# A nanobody against a plasmid stabilization protein

The target was a plasmid stabilization protein from Verrucomicrobiae, or possibly one domain of it. The nanobody's site lay across two helices and the N-terminal strand beside them.

Target: MTYEFHPAAEQEYADAAHWYEDQVEGLGGRFAAAIGQAVMSILKEPGRFQHLGDGLRVFRLNRWPYKLYYGYDQGGSHIRIVCVMHQKRQPEYWMERLRR

Starting nanobody: QVQLQESGGGLVQPGGSLRLSCAASGSISSVNIMGWYRQVPGKERELVATITSAGDATFADSARGRFTISRGNAKNTVYLQMNNLKPEDTAVYYCWSLDIFSTDGGTWGQGTQVTVSS

Predicted complex (target, then binder):
């Protein structure tokens, strides 16, 4: 199982980690670790999490107000993280990432 | 486990330039955010610049237009080019690496002193 981040999703991850680090020293690192654990869970069981149609799925972080949206074709071997999104936002702004 | 080796600090006159390097080694994933923070004694560390694995850079306002950040071809080394240095840029500069699979909140370098003085 392989994975990649859409460049905009990686930037969202970086921005959130820096934002948390600015609020409390060390908190950005803890956020980043939670994202890493989420990606590992997706890689282990990519078909386990809520399916939104057309291979798009969402992983909801338990203790952080963030979601990971990812693409996975059933039976495939590759995961594409398309958004690291704060739960209060709406998905329309990143839907074009699904077209590449 | 990521290890960081910083270099390039020193003493320079106002208006001068320095180039900082940070080499990462160990287990580095394909998603690794690297960058630089700086700290003046008695103040909190502040962000200077970051670079994503895709090469996208972000700068603090104090660095924008004077500093550039880049990755080496293998993505394991990050460079901070600092131009038109000012006395207020005097600080300890820390390299920072945030690997997507890190469990310890990322890795900090030991710091390199930059001193801008006539």
């Amino acid at each position: 199982m392989t994975y990649e981040f859409h460049p905009a999703a990686e930037q969202e991850y970086a921005d959130a980690a820096h934002w948390y680090e600015d609020q409390v020293e060390g908190l950005g690192g803890r956020f980043a670790a939670a994202i890493g654990q989420a990606v590992m869970s997706i890689l282990k069981e990519p078909g386990r999490f809520q399916h939104l149609g057309d291979g798009l799925r969402v992983f909801r972080l338990n203790r952080w107000p963030y979601k990971l949206y990812y693409g996975y074709d059933q039976g495939g071997s590759h995961i594409r993280i398309v958004c690291v999104m704060h739960q209060k936002r709406q998905p329309e702004y990143w839907m074009e990432r699904l077209r590449r | 486990q990521v290890q960081l080796q910083e270099s390039g600090g020193g003493l320079v006159q106002p208006g001068g330039s320095l180039r900082l390097s940070c080499a990462a080694s160990g287990s580095i994933s394909s998603v690794n955010i690297m960058g630089w923070y700086r700290q003046v004694p008695g103040k909190e560390r502040e962000l200077v610049a970051t670079i994503t694995s895709a090469g996208d850079a972000t700068f603090a306002d104090s660095a924008r237009g004077r500093f550039t950040i880049s990755r080496g071809n293998a993505k394991n080394t990050v460079y901070l080019q600092m131009n038109n240095l000012k006395p207020e840029d005097t600080a300890v500069y820390y390299c920072w690496s945030l690997d997507i699979f890190s469990t310890d909140g990322g890795t900090w370098g030991q710091g390199t002193q930059v001193t801008v003085s006539s």

All structures and binding outcomes here were computed, and none was measured in an assay. Residues are numbered sequentially along each chain, without an antibody numbering scheme. Each step mutated the nanobody and was judged against the best design so far, called the template.

## The polar face of the first helix and the CDR3 patch

The first step was N32S/T58L. In CDR1, N32 had grazed target E10, while T58 in CDR2 had hydrogen-bonded to target Q11. Predicted affinity fell sharply, and the variant could not be placed reliably on the target. Leucine cannot make threonine's side-chain hydrogen bond, which may have contributed.

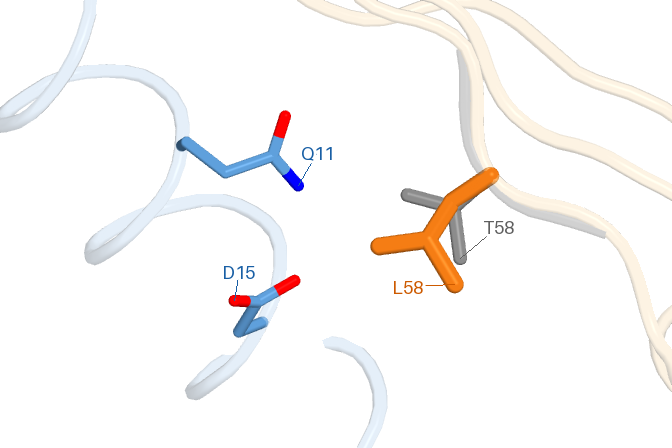
T58L overlaid on the template's pose near target Q11 and D15, with the old side chain gray, the new one orange and the target's residues blue. Throughout, dashed lines are the polar contacts of just the one model drawn; only those that persist from model to model count as bonds in the text.

L98T/T103P altered CDR3, where L98 had rested against target Y13 and A32, and T103 had brushed A33. Predicted affinity was about unchanged, and the template was retained. T98 kept only A32, and P103 made no lasting contact. Elsewhere, binder W96 gained A17 and G28 and I100 gained I35, perhaps offsetting lost contacts with E10 and Q11.

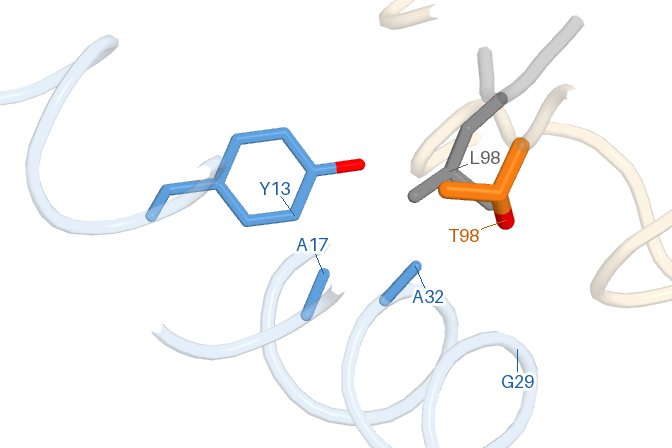
L98T among target Y13, A17, G29 and A32.

L98N/F101V paired another change at L98 with one at F101, whose ring had covered target Y3, G36, V39 and M40. The variant was a far poorer predicted binder, with no dependable pose. Making one side chain polar and shrinking another probably left too little nonpolar surface against the second helix.

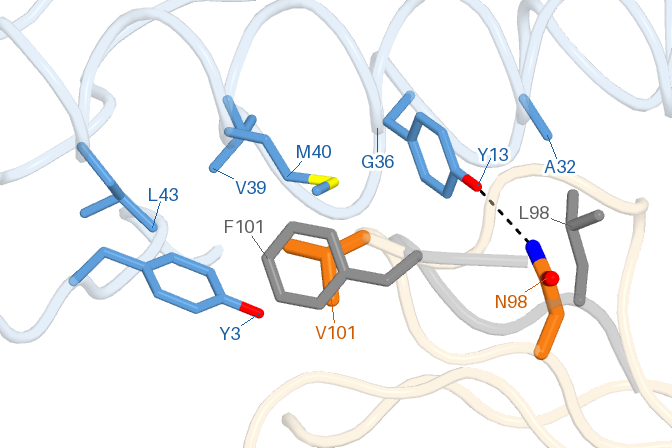
L98N/F101V near target Y3, Y13, A32, G36, V39 and M40.

## Around Y3, H18 and E10

S30L/T50L replaced a CDR1 serine that had hydrogen-bonded to target Y3 and a CDR2 threonine that had lain against H18. The predicted effect was positive, and this design became the template. L30 leaned on Y3 and L50 on H18, while framework Y37 gave up its packing against H18 and gained a hydrogen bond to target D22. Leucine may have covered these rings better, though the two contributions could not be separated.

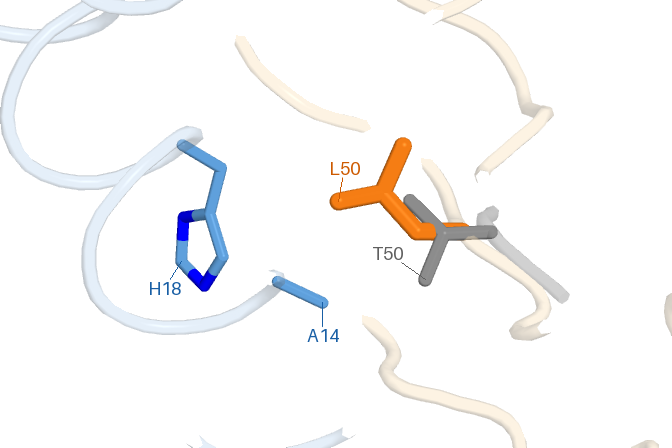
T50L beside target A14 and H18.

T52K/A54Y came next, in CDR2. T52 had sat against target E10 and Q11, and A54 had touched P7 while hydrogen-bonding to E10 through its backbone. The variant underperformed badly in silico, and its placement was uncertain. Although lysine might seem a natural partner for E10, two much larger side chains may have crowded this close-fitting turn.

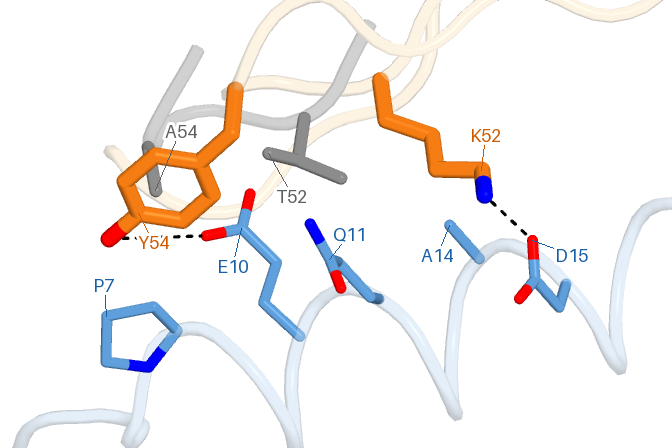
T52K/A54Y near target P7, E10, Q11, A14 and D15.

In S53L/G105V, the CDR2 serine had held target E10 through both backbone and side chain, and the CDR3 glycine had skimmed G29, A32 and A33. Predicted affinity dropped steeply. L53 kept only the backbone bond, V105 met target R30, and binder V31 lost touch with E10. Removing a hydroxyl that served the carboxylate was a plausible cause.

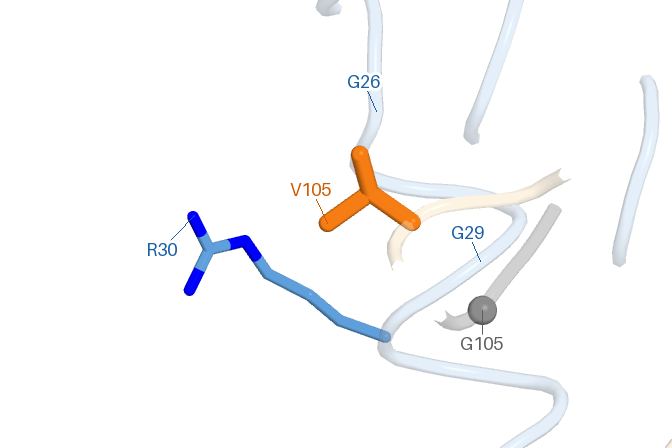
G105V near target G26, G29 and R30, with the old binder overlaid on the new pose.

## The patch between the strand and the second helix

T58I/F101W changed the threonine bonded to target Q11 and the ring covering Y3, G36, V39 and M40. The predicted effect was strongly negative. W101 kept those neighbors and added a hydrogen bond to Y3, but I58 lay against A14 and H18, and binder T52 also lost Q11. As with T58L, releasing Q11 may have been costly, although neither mutation was tested alone.

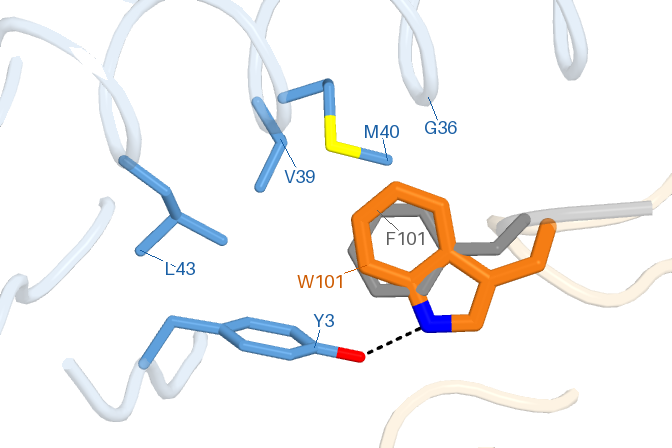
F101W with target Y3, G36, V39, M40 and L43.

I100M/F101E changed that same ring together with I100, which had contacted target Y13, I35 and G36. This variant was a better predicted binder, and both mutations were carried into the template. M100 stretched across Y3, F5, Y13, I35 and V39, while E101 lay against Y3 and hydrogen-bonded to it. Flexible methionine appeared to take over part of the ring's nonpolar role, leaving glutamate to serve the tyrosine hydroxyl.

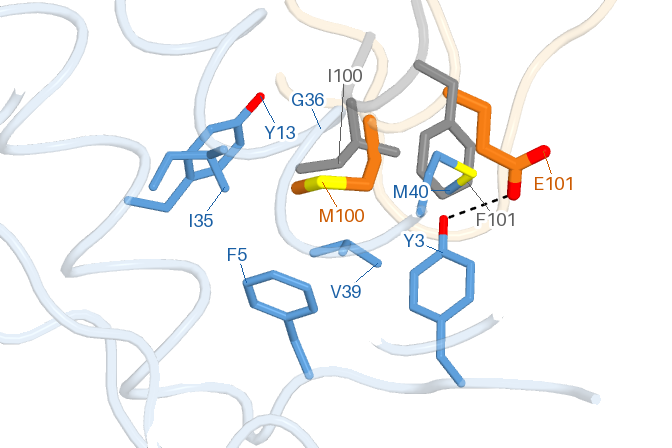
I100M/F101E among target Y3, F5, Y13, I35, G36, V39 and M40.

G105V/G106A added side chains to two CDR3 glycines, the first lightly touching target G29, A32 and A33, the second only G29. The predicted effect was neutral, so the template stood. V105 settled against A32 and A33, A106 remained marginal, and binder M100 traded I35 for G36. Valine's acceptance here pointed to S53L as the likelier cause of the earlier loss, though the template had since changed.

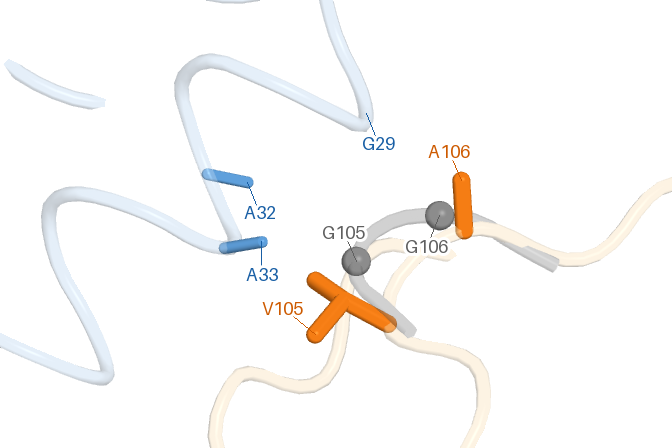
G105V/G106A beside target G29, A32 and A33.

## The surface around F5, P7 and E10 and its flanks

T52F/D56Q returned to CDR2, where T52 had met target E10 and Q11, and D56 had only just reached P7 and Q11. Predicted affinity fell a long way, and no reliable complex emerged. Phenylalanine, like lysine before it, may have been too large for position 52.

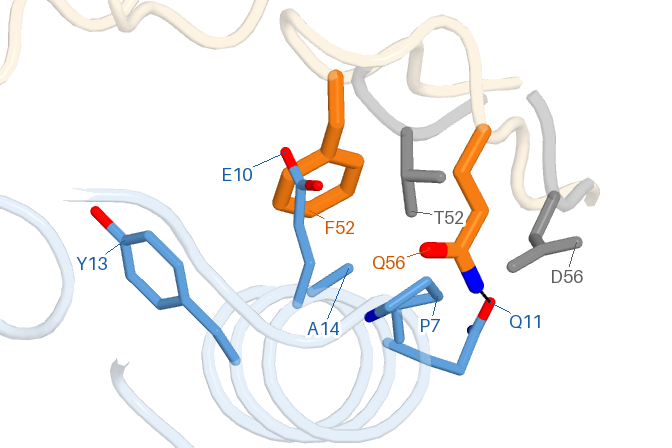
T52F/D56Q near target P7, E10, Q11, Y13 and A14.

V31N/L50T changed a CDR1 valine nestled against target F5 and E10, and restored threonine where L50 had touched H18. The result was a much poorer predicted binder with an unresolved pose. The starting design had bound in the model with T50, so suspicion fell more on the polar amide placed beside F5.

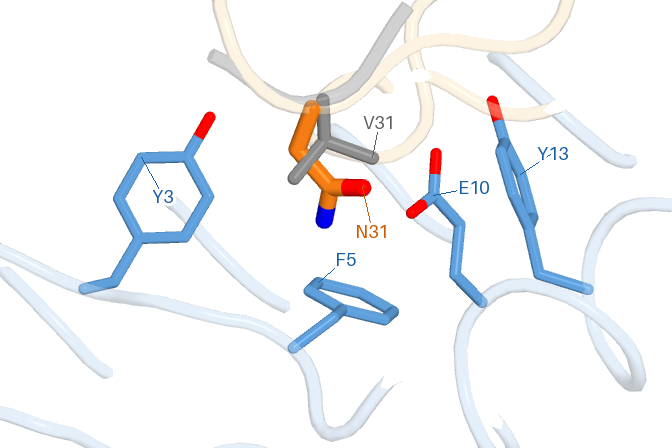
V31N overlaid on the template's pose near target Y3, F5, E10 and Y13.

V31F/A54L enlarged that valine and the alanine next to target P7 and E10. The pair underperformed in silico. L54 preserved alanine's contacts, but F31 lay along Y3, E4 and F5 and no longer met E10. Binder M100 exchanged V39 for G36, E101 lost its packing against Y3, and W96 lost G28, suggesting that the added bulk disturbed CDR3.

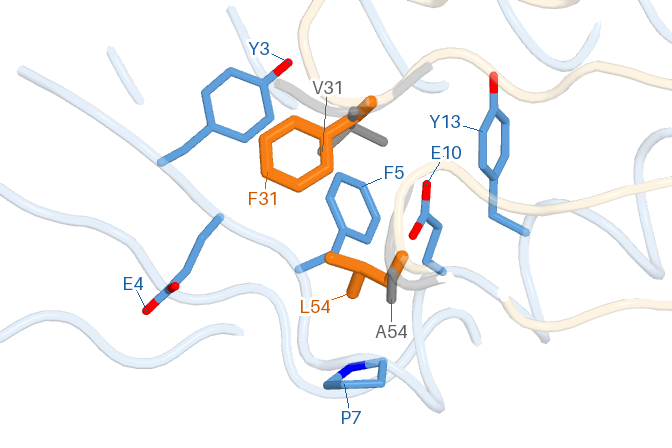
V31F/A54L with target Y3, E4, F5, P7, E10 and Y13.

V31N/W96L combined asparagine at the F5 and E10 contact with a change to the CDR3 tryptophan spanning target A17, H18, E21 and G28. The predicted effect was heavily negative, and the binding mode was left in doubt. Leucine could hardly cover the indole's area, but V31N had already accompanied a large loss and might have sufficed.

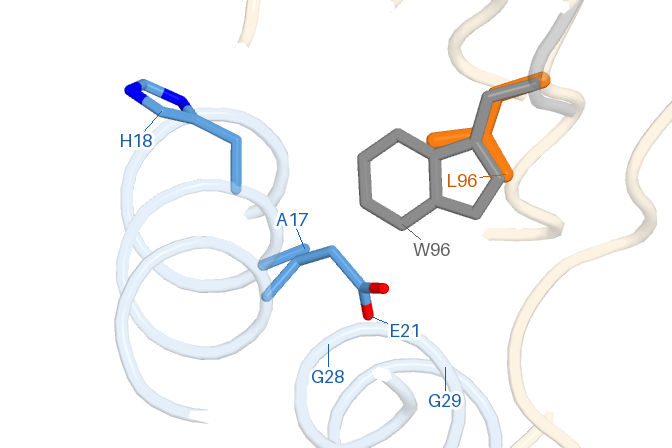
W96L overlaid on the template's pose near target A17, H18, E21, G28 and G29.

A54L/M100S enlarged the residue by target P7 and E10 and shortened the methionine reaching Y3, F5, Y13, I35 and V39. Predicted affinity plunged, and the model found no convincing pose. Because A54L had kept its contacts when paired with V31F, the likelier cause was serine leaving the hydrophobic patch uncovered.

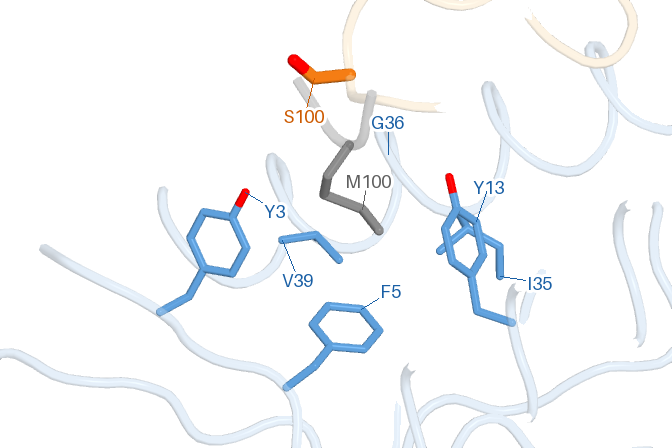
M100S overlaid on the template's pose near target Y3, F5, Y13, I35, G36 and V39.

V31L/A54E again altered the valine against target F5 and E10 and the alanine by P7 and E10. The variant was a far poorer predicted binder and could not be positioned with confidence. A new carboxylate so near E10 may have been repelled, with the longer leucine possibly adding strain.

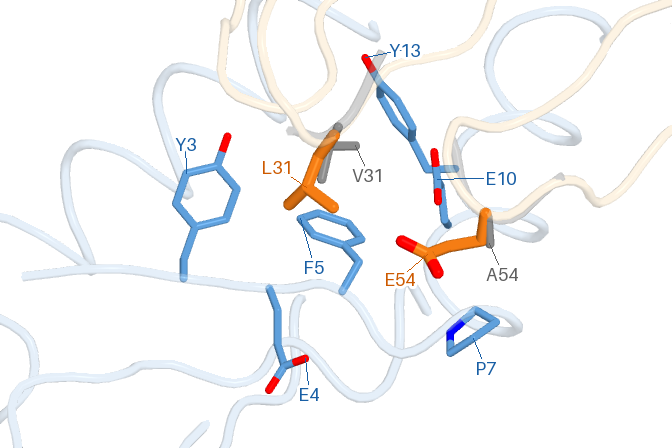
V31L/A54E overlaid on the template's pose near target Y3, F5, P7, E10 and Y13.

## Both sides of Y13 and the CDR2 turn

V31L/L98I repeated the change beside target F5 and E10, now with one at L98, which in this template touched only A32. Predicted affinity fell. L31 added Y3 and I98 added Y13, but binder I33 lost E10, A54 lost P7 and W96 lost G28. Local gains apparently came at the expense of the wider fit. This milder loss also suggested that A54E had worsened the previous step.

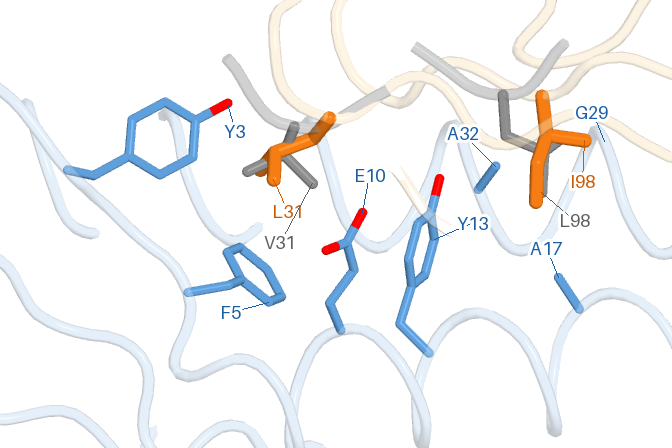
V31L/L98I among target Y3, F5, E10, Y13, A17, G29 and A32.

A54Y/L98F put aromatic rings in place of the alanine by target P7 and E10 and the leucine on A32. The design underperformed by a wide margin in silico. Y54 touched F5, P7 and E10 and hydrogen-bonded to the F5 backbone, but lacked alanine's backbone bond to E10. F98 spread over A17, G28, G29 and A32, while binder W96 lost A17 and Y37 lost D22. The rings seemed to displace established interactions.

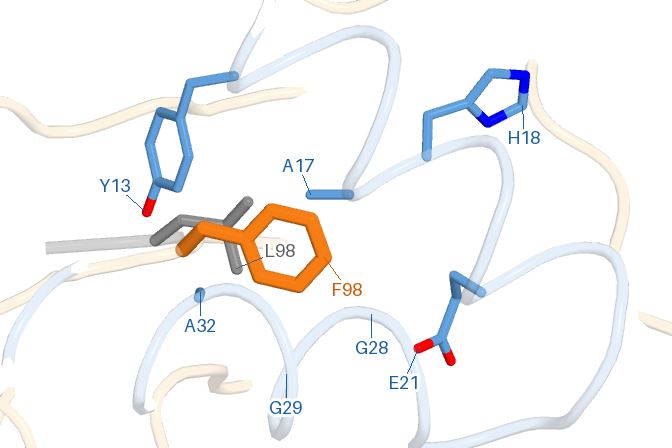
L98F with target Y13, A17, H18, E21, G28, G29 and A32.

L30A/T52R changed L30, which by now had no persistent target contact, and T52, seated against target E10 and Q11. Predicted affinity declined sharply. A30 likewise stayed clear of the target. R52 kept E10 and Q11 and reached A14, but binder A54 lost both P7 and its bond to E10, and I33 lost E10. Arginine probably pushed the turn away from the helix.

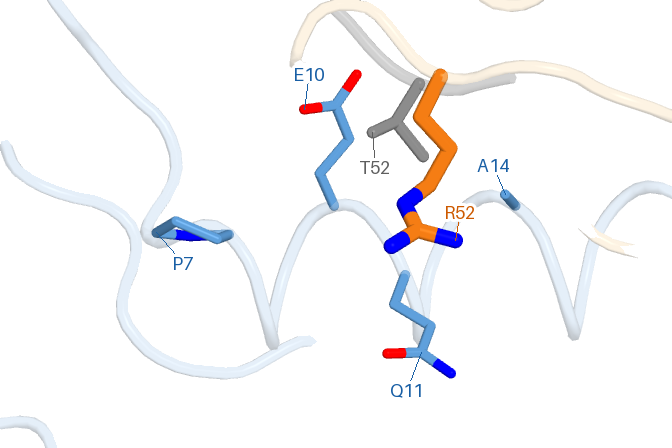
T52R beside target P7, E10, Q11 and A14.

## The assembled interface

The best design carried S30L/T50L/I100M/F101E. It far outperformed the starting nanobody in silico, and its interface was predicted with confidence.

Final nanobody: QVQLQESGGGLVQPGGSLRLSCAASGSISLVNIMGWYRQVPGKERELVALITSAGDATFADSARGRFTISRGNAKNTVYLQMNNLKPEDTAVYYCWSLDMESTDGGTWGQGTQVTVSS

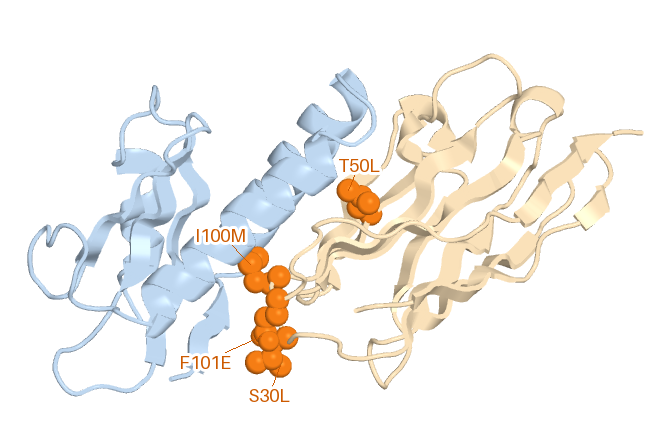
The whole final complex, with the target pale blue, the binder pale orange and the side chains that differ from the start as orange spheres.

Although paired mutations left individual roles inferred, the predictions favored a compact, hydrogen-bonding surface against target E10 and Q11. Binder S53 and the A54 backbone held E10, T58 held Q11, and a small T52 fitted alongside. Nearby, modest aliphatic side chains at V31 and I33 met target F5, E10, Y13 and A14.

Around target H18, the favored arrangement had binder L47 and L50 against the histidine, a broad W96 extending to A17, E21 and G28, and Y37 bonded to the H18 backbone and D22. The hydrophobic patch of target Y3, F5, Y13, I35 and V39 favored a long, flexible nonpolar residue, M100, paired with E101 as a polar partner for Y3. Binder positions 103, 105 and 106 appeared tolerant, and 98 accepted threonine.

The predictions argued against bulk at binder positions 31, 52 and 54, a ring at 98, a carboxylate at 54, short polar residues at 31 or 100, and loss of the hydroxyls at 53 and 58. Above all, they favored preserving the close fit around target E10 and Q11 over reaching for extra contacts.